Fitting a nanobody to an AsnC/Lrp ligand-binding domain

How does a binder grip a surface where exposed backbone lies among charged side chains and aromatic rings? Polar groups give up water when they are covered and need new partners, while rings need something shaped to rest against. This is the problem posed by our target, a transcription regulator AsnC/Lrp ligand binding domain-containing protein.

The target sequence: MVRAVVLVMLEQQTFEDATKINKIPGVTDGYLVFGHYDYVAFLDVPGLEKVGQIADRIQKLGFVRYVETLIER

The starting nanobody: EVQLVESGGGLVQAGGSLRLSCAASGFPFSLYRMGWYRQAPGKQRVVVASINPDGETWYPDSVKGRFTISRDNAKNTVYLQMNSLKPEDTAVYYCAKKSLNPWGKNHWGQGTQVTVSS

Here is the predicted structure of the unmutated complex.
């Protein structure tokens, strides 16, 4: 299993939509945060390919501006 | 040079419809997410429709079911069909070429005014 964190920037006034990220299979938890990013999603998945697929899925959400992925070593 | 030119705004009565167009040039249009945003006086510019390169769309709940974004990659044009317009839809509407990274800025058109009278 691979653990990763996806840092998410949201469109203005879309914070209520961010909870939809937690419904993506492989996302174990997620929180709205203050700072440069707006949302943090936690991933626990079988491999790095799946991390990339989920990050791409999150990036394609229309209320998502940008994602950054950090992978646990 | 990236250029985005909006058209189709105007004055319409509540319950009416308008179709906005955005002619795009100066970039490989089919590779970019495009969006429609609106800004009312004293408020933030907010997204009202988004369309991915593959055609997948998204709308905030405030306009879902009333607004439809579409794109024609052959004509480098994005559209916004606005139905069942309400006075709260009154704003300047902007077409946007969405940035691919957090340091890049969106490119914006000059905007087109939509005014919905009661």
């Amino acid at each position: 299993m691979v653990r990763a964190v996806v840092l998410v920037m949201l469109e203005q006034q879309t914070f209520e939509d961010a909870t939809k990220i937690n419904k993506i299979p492989g996302v174990t938890d997620g929180y709205l945060v203050f700072g440069h990013y707006d949302y943090v999603a936690f991933l626990d998945v079988p491999g790095l390919e799946k991390v990339g697929q989920i990050a791409d899925r999150i990036q394609k959400l229309g209320f998502v501006r940008y994602v950054e992925t950090l992978i646990e070593r | 040079e990236v250029q985005l030119v909006e058209s189709g705004g105007g004055l319409v009565q509540a319950g009416g419809s308008l179709r906005l167009s955005c002619a795009a040039s100066g970039f490989p249009f089919s590779l970019y997410r495009m969006g429609w945003y609106r800004q009312a006086p004293g408020k933030q510019r907010v997204v009202v429709a988004s369309i991915n390169p593959d055609g997948e769309t998204w709308y905030p709940d405030s306009v879902k079911g009333r607004f439809t974004i579409s794109r024609d990659n052959a004509k480098n044009t994005v559209y916004l069909q606005m139905n069942s317009l309400k006075p709260e839809d009154t704003a300047v509407y902007y077409c946007a070429k969405k940035s691919l990274n957090p340091w890049g800025k969106n490119h914006w058109g000059q905007g087109t005014q939509v005014t919905v009278s009661s």

Residues are numbered sequentially along each chain, not by an antibody scheme. Every verdict on binding here comes from a computed assessment of a modelled structure, not from measurement.

In the starting model, the binder's Arg33, in CDR1, hydrogen-bonds to the backbone of target Gln59, Leu61 and Val64. In CDR2, Asn52 bonds to the backbone of target Lys60, Ser50 rests on target Gly62, and Trp58 covers target Gly62 and Phe63. Target Glu11 meets the binder's framework residues Tyr37 and Val47 and its CDR3 residue Lys98, while binder Pro102 lies against target Met9 and Tyr66. Each variant is made from the best design so far, the current lead, and compared with it.

What happens on changing the binder's tryptophan 58 to leucine?

Prediction: a large loss. The tryptophan lies against target Gly62 and Phe63, and with leucine the nanobody cannot be placed with confidence. Leucine is hydrophobic but smaller and not flat, so greasiness alone seems insufficient here.

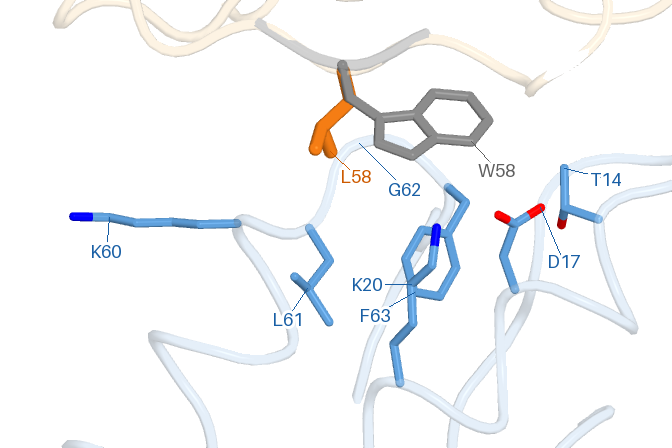
Tryptophan 58 to leucine, laid onto the earlier pose, with the old side chain gray, the new one orange, and target residues including Gly62 and Phe63 blue. Only one of the repeated predictions is pictured each time, with dashes for its possible hydrogen bonds; a bond that most other predictions lack is treated as absent in the text.

How does tryptophan 58 to threonine fare?

Prediction: this variant is predicted to bind far worse. No reliable arrangement of the complex emerges. Threonine's short, branched side chain probably cannot cover target Gly62 and Phe63 as the ring does.

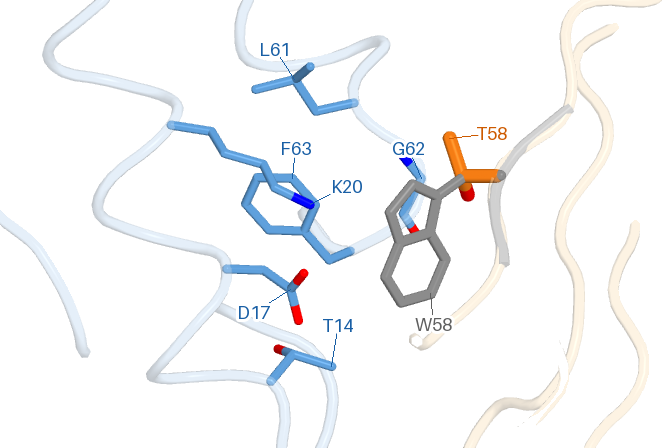
Tryptophan 58 to threonine, overlaid on the earlier pose near target Gly62 and Phe63.

What about two CDR2 changes together, serine 50 to glutamine and tryptophan 58 to tyrosine?

Prediction: a large loss for the pair. Both original residues touch target Gly62, and the variant's placement is too uncertain to read new contacts. One side chain grows as the other shrinks, and this result alone cannot assign the blame.

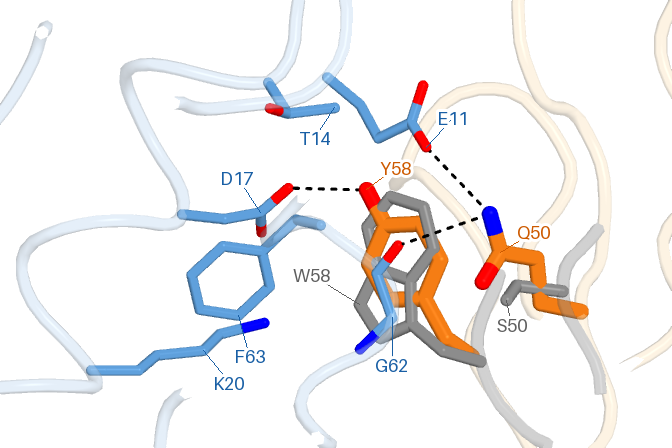
Serine 50 to glutamine and tryptophan 58 to tyrosine, near target Glu11, Gly62 and Phe63.

In CDR3, what follows from changing asparagine 101 to phenylalanine?

Prediction: binding is expected to weaken. Asn101 has no consistent contact with the target, yet the phenylalanine variant lacks a dependable binding position. The contacts do not explain this loss.

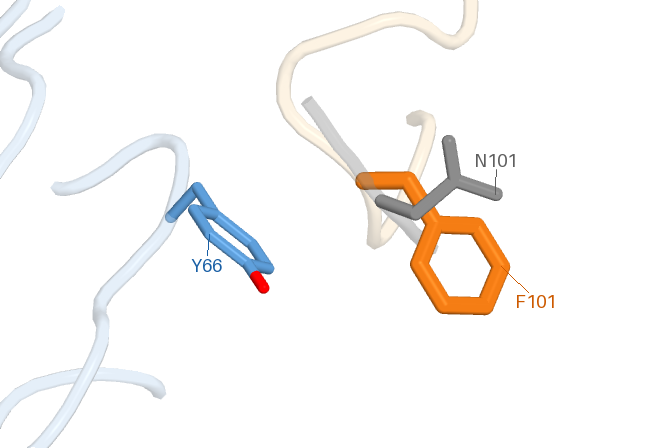
Asparagine 101 to phenylalanine, with target Tyr66.

What if the variant takes arginine 33 to leucine and asparagine 52 to valine?

Prediction: it is predicted to bind much worse. The original residues hydrogen-bond to the target backbone between Gln59 and Val64, and without them the model finds no convincing fit. Neither hydrocarbon side chain can donate a hydrogen bond, which is a likely cause, though their separate effects are unknown.

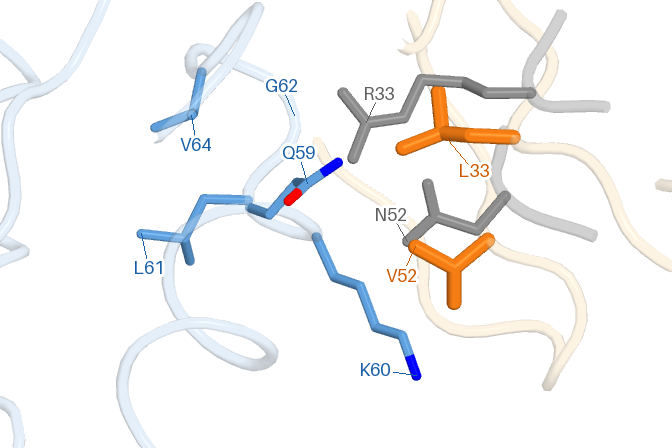
Arginine 33 to leucine and asparagine 52 to valine, near target Gln59, Lys60, Leu61 and Val64.

How does the single change of arginine 33 to asparagine compare with the current lead?

Prediction: a loss. Arginine bonds to the backbone of target Gln59, Leu61 and Val64, whereas the asparagine variant has no trustworthy placement. Asparagine can donate hydrogen bonds too, so arginine's reach, charge or broad guanidinium tip probably matters.

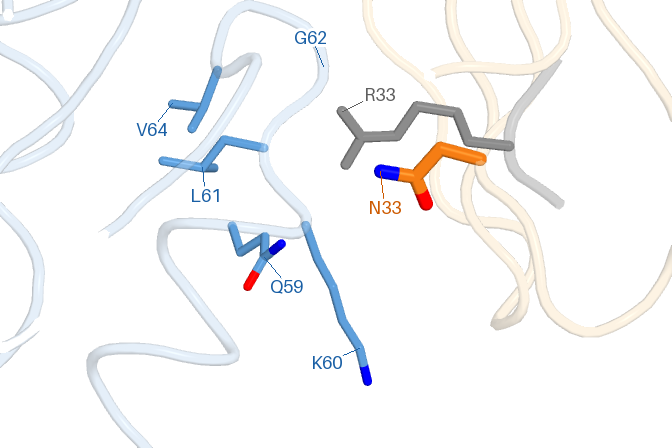
Arginine 33 to asparagine, beside target Gln59, Leu61 and Val64.

What does tryptophan 58 to glycine do?

Prediction: modelled binding falls sharply. The side chain that covers target Gly62 and Phe63 is gone, and the docking becomes uncertain. Glycine may also loosen CDR2. The starting design remains the current lead.

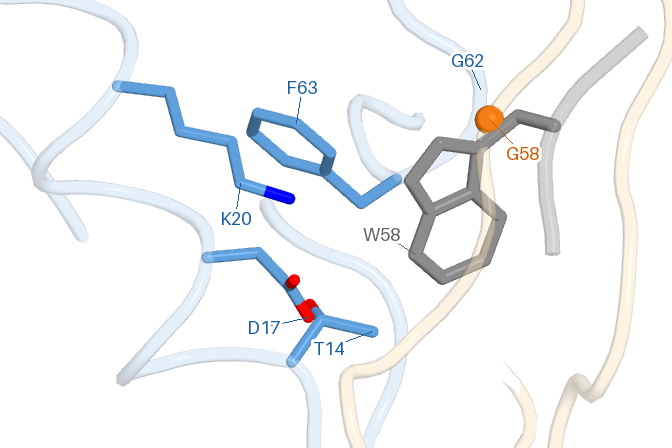
Tryptophan 58 to glycine, with target Gly62 and Phe63.

What comes of changing lysine 98 to arginine and serine 99 to alanine in CDR3?

Prediction: a gain, and both changes enter the current lead. Arg98 keeps lysine's salt bridge to target Glu11 and adds a hydrogen bond to the backbone of target Gly62. Elsewhere, binder Glu56 gains a salt bridge to target Arg57. Position 99 has no lasting target contact in either form. Arginine's ability to serve a carboxylate and a carbonyl at once is a plausible explanation, but neither change is tested alone.

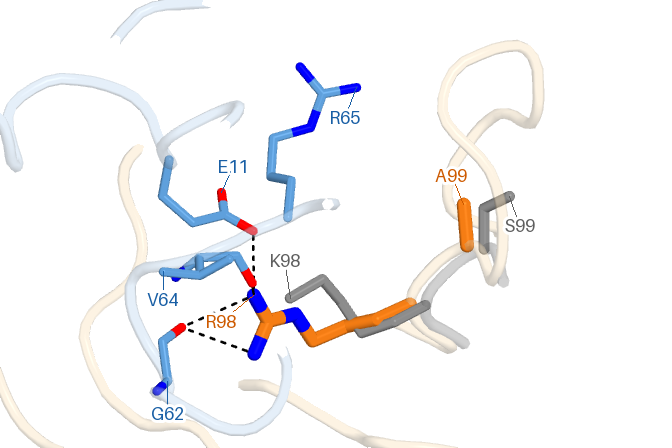
Lysine 98 to arginine and serine 99 to alanine, near target Glu11, Gly62 and Val64.

Does serine 50 to asparagine help or hurt?

Prediction: the variant is predicted to bind worse, so serine stays. Where serine rests against target Gly62, asparagine hydrogen-bonds to its backbone, and binder Arg33 gains a bond to the backbone of target Lys60. However, binder Arg98 loses its bond to Gly62, and binder Gln44 loses one to target Gln13. Asn50 may be competing with Arg98, a reminder to weigh a new bond against what it displaces.

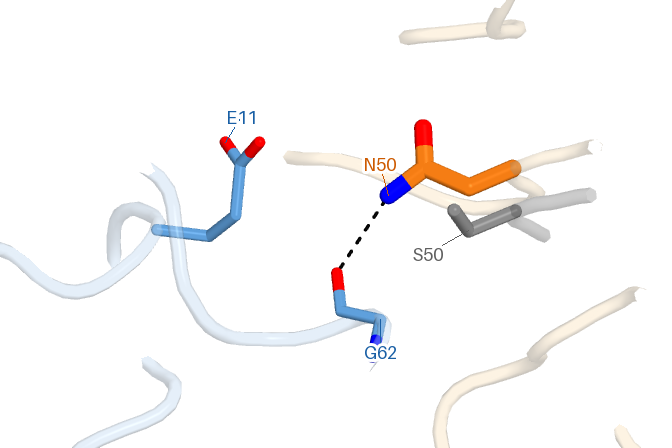
Serine 50 to asparagine, with target Glu11 and Gly62.

What is the effect of leucine 100 to glutamine in CDR3?

Prediction: this variant is predicted to bind better and becomes the current lead. Leucine only grazes target Tyr66, glutamine only brushes target Gln59, and binder Pro102 loses its contact with target Met9. These contacts do not account for the gain. A polar side chain may simply suit a position so little covered by the target.

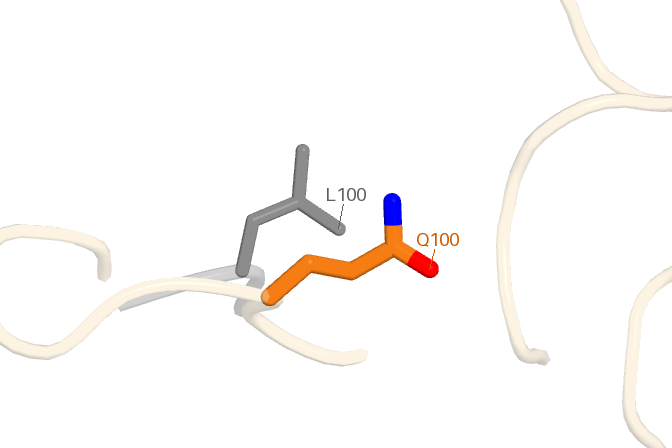
Leucine 100 to glutamine, with no target residue near enough to draw.

Further along that loop, how does proline 102 to glutamine turn out?

Prediction: a gain, which carries Gln102 into the current lead. Both residues lie against target Tyr66, so no new partner explains the difference. Removing proline's ring may let CDR3 settle more comfortably while keeping that contact.

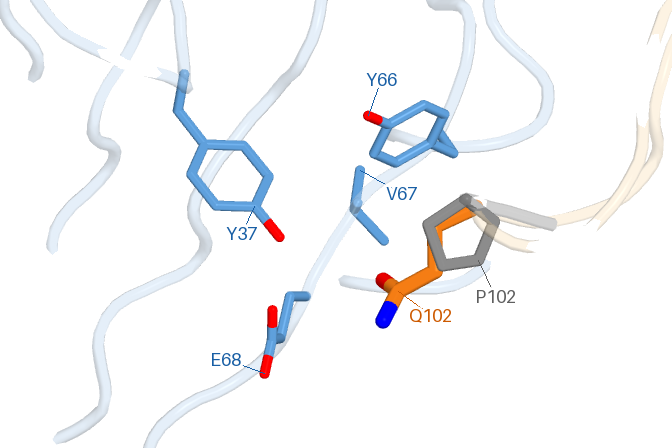
Proline 102 to glutamine, near target Tyr66, Val67 and Glu68.

Back in CDR2, what about asparagine 52 to threonine?

Prediction: a loss, and the change is dropped. Asparagine hydrogen-bonds to the backbone of target Lys60, which threonine hardly reaches. Threonine's hydroxyl sits closer to its own main chain, probably too far back to make the same bond.

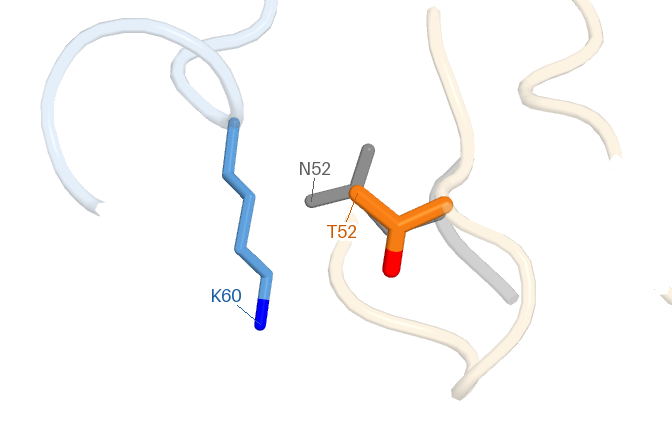
Asparagine 52 to threonine, beside target Lys60.

What happens when asparagine 52 to leucine is paired with glutamine 102 to methionine?

Prediction: the pair is predicted to bind far worse. Leu52 presses against target Lys60 but loses the backbone hydrogen bond, while Met102 keeps the contact with target Tyr66 and extends to Glu68. Covering polar groups without offering them partners may be costly, although the effect cannot be divided between the changes.

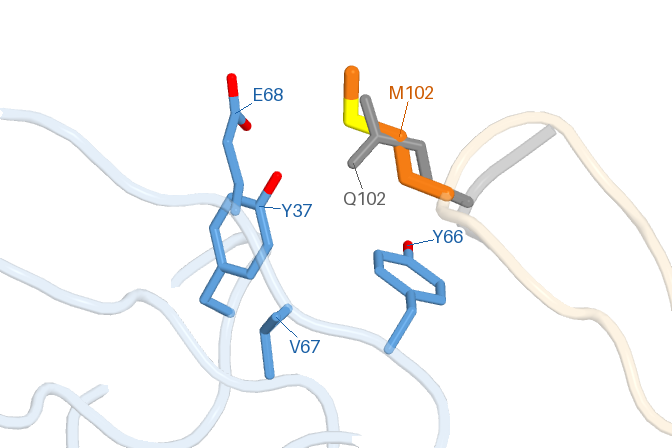
Glutamine 102 to methionine, with target Tyr66 and Glu68.

How does the current lead respond to serine 50 to leucine?

Prediction: a large loss. Serine now makes only glancing contact with target Gly62, and the leucine variant cannot be docked reliably. Taken with the asparagine result, this suggests that position 50 has little room to spare.

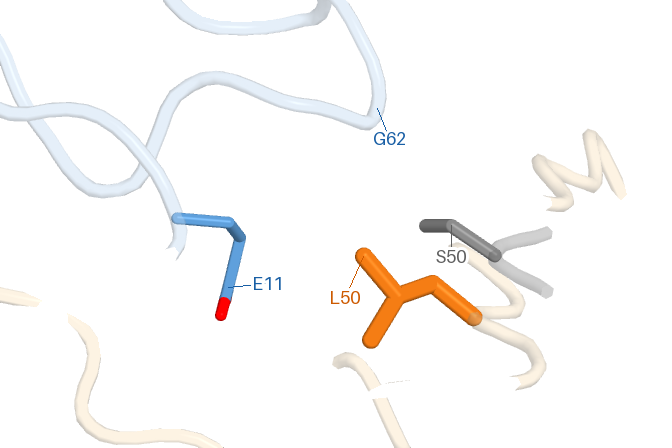
Serine 50 to leucine, near target Glu11 and Gly62.

What results from arginine 33 to serine together with glutamine 102 to isoleucine?

Prediction: computed binding is much weaker. In the current lead, Arg33 bonds to the backbone of target Gln59, Leu61, Val64 and Arg65, whereas serine holds no stable contact. Binder Asn52 also loses its bond to target Lys60. Ile102 still rests on target Tyr66, and binder Arg98 gains packing against target Gly62. The missing Arg33 is the likelier cause, given the earlier single change there, but isoleucine may contribute.

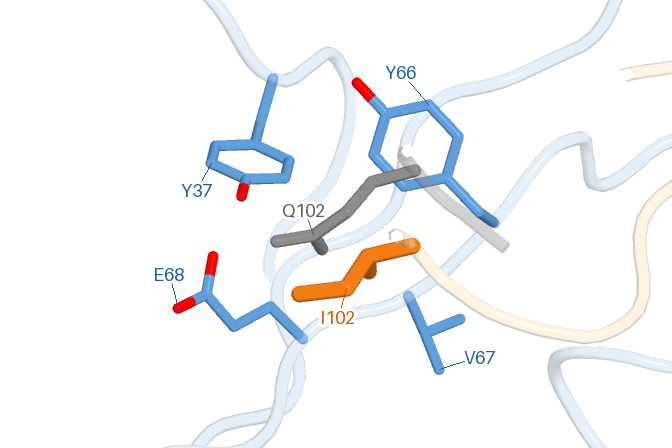
Glutamine 102 to isoleucine, beside target Tyr66, Val67 and Glu68.

What does tryptophan 58 to tyrosine do on its own?

Prediction: essentially no change, and the current lead keeps tryptophan. Tyrosine preserves the packing against target Gly62 and Phe63 and adds a hydrogen bond to target Asp17. Binder Asp61, however, comes near the like-charged target Glu16, which may offset that bond. An aromatic ring appears to be what position 58 needs. This also casts suspicion on Gln50 in the earlier pair, although that variant came from a different lead.

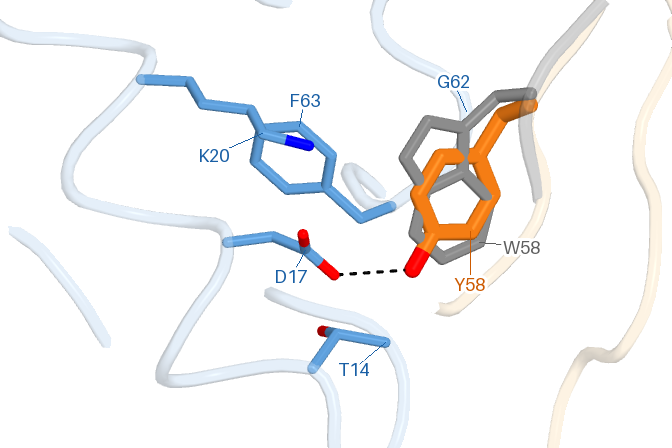
Tryptophan 58 to tyrosine, with target Asp17, Gly62 and Phe63.

The best design overall carries lysine 98 to arginine, serine 99 to alanine, leucine 100 to glutamine and proline 102 to glutamine. It is predicted to bind far better than the start, with moderate confidence in the modelled interface.

Its sequence: EVQLVESGGGLVQAGGSLRLSCAASGFPFSLYRMGWYRQAPGKQRVVVASINPDGETWYPDSVKGRFTISRDNAKNTVYLQMNSLKPEDTAVYYCAKRAQNQWGKNHWGQGTQVTVSS

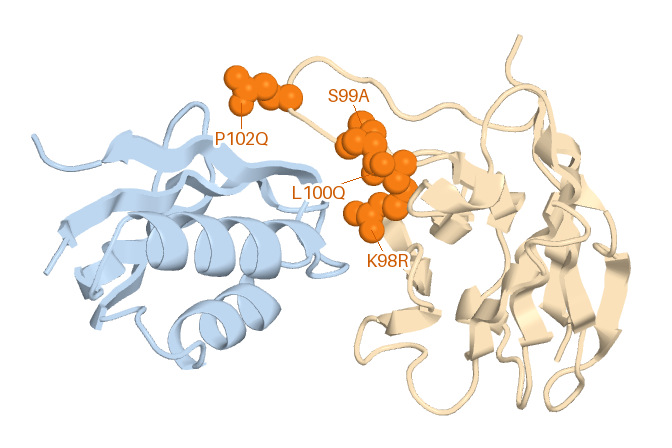
The final complex, with the target pale blue, the binder pale orange and the side chains that differ from the start as orange spheres.

So what does this target want? The predictions favor a binder that offers well-placed hydrogen bond donors to the target backbone from Gln59 to Arg65. That means a long arginine at binder position 33, asparagine at 52, and arginine at 98, which in the final model links target Glu11 with the backbone of Gly62 and Val64. They also favor an aromatic ring at 58, tryptophan or tyrosine, over target Gly62 and Phe63, with a small serine nearby at 50.

In CDR3, the predictions favor glutamine at 100, whose backbone bonds to target Gln59 in the final model, and at 102, against target Tyr66, though the reasons are less clear. Ala99 accompanies Arg98 without separate evidence of its worth. They weigh against shorter or hydrocarbon replacements for the donors at 33 and 52, bulk at 50, loss of the ring at 58, phenylalanine at 101, and a new hydrogen bond that takes a neighbor's partner.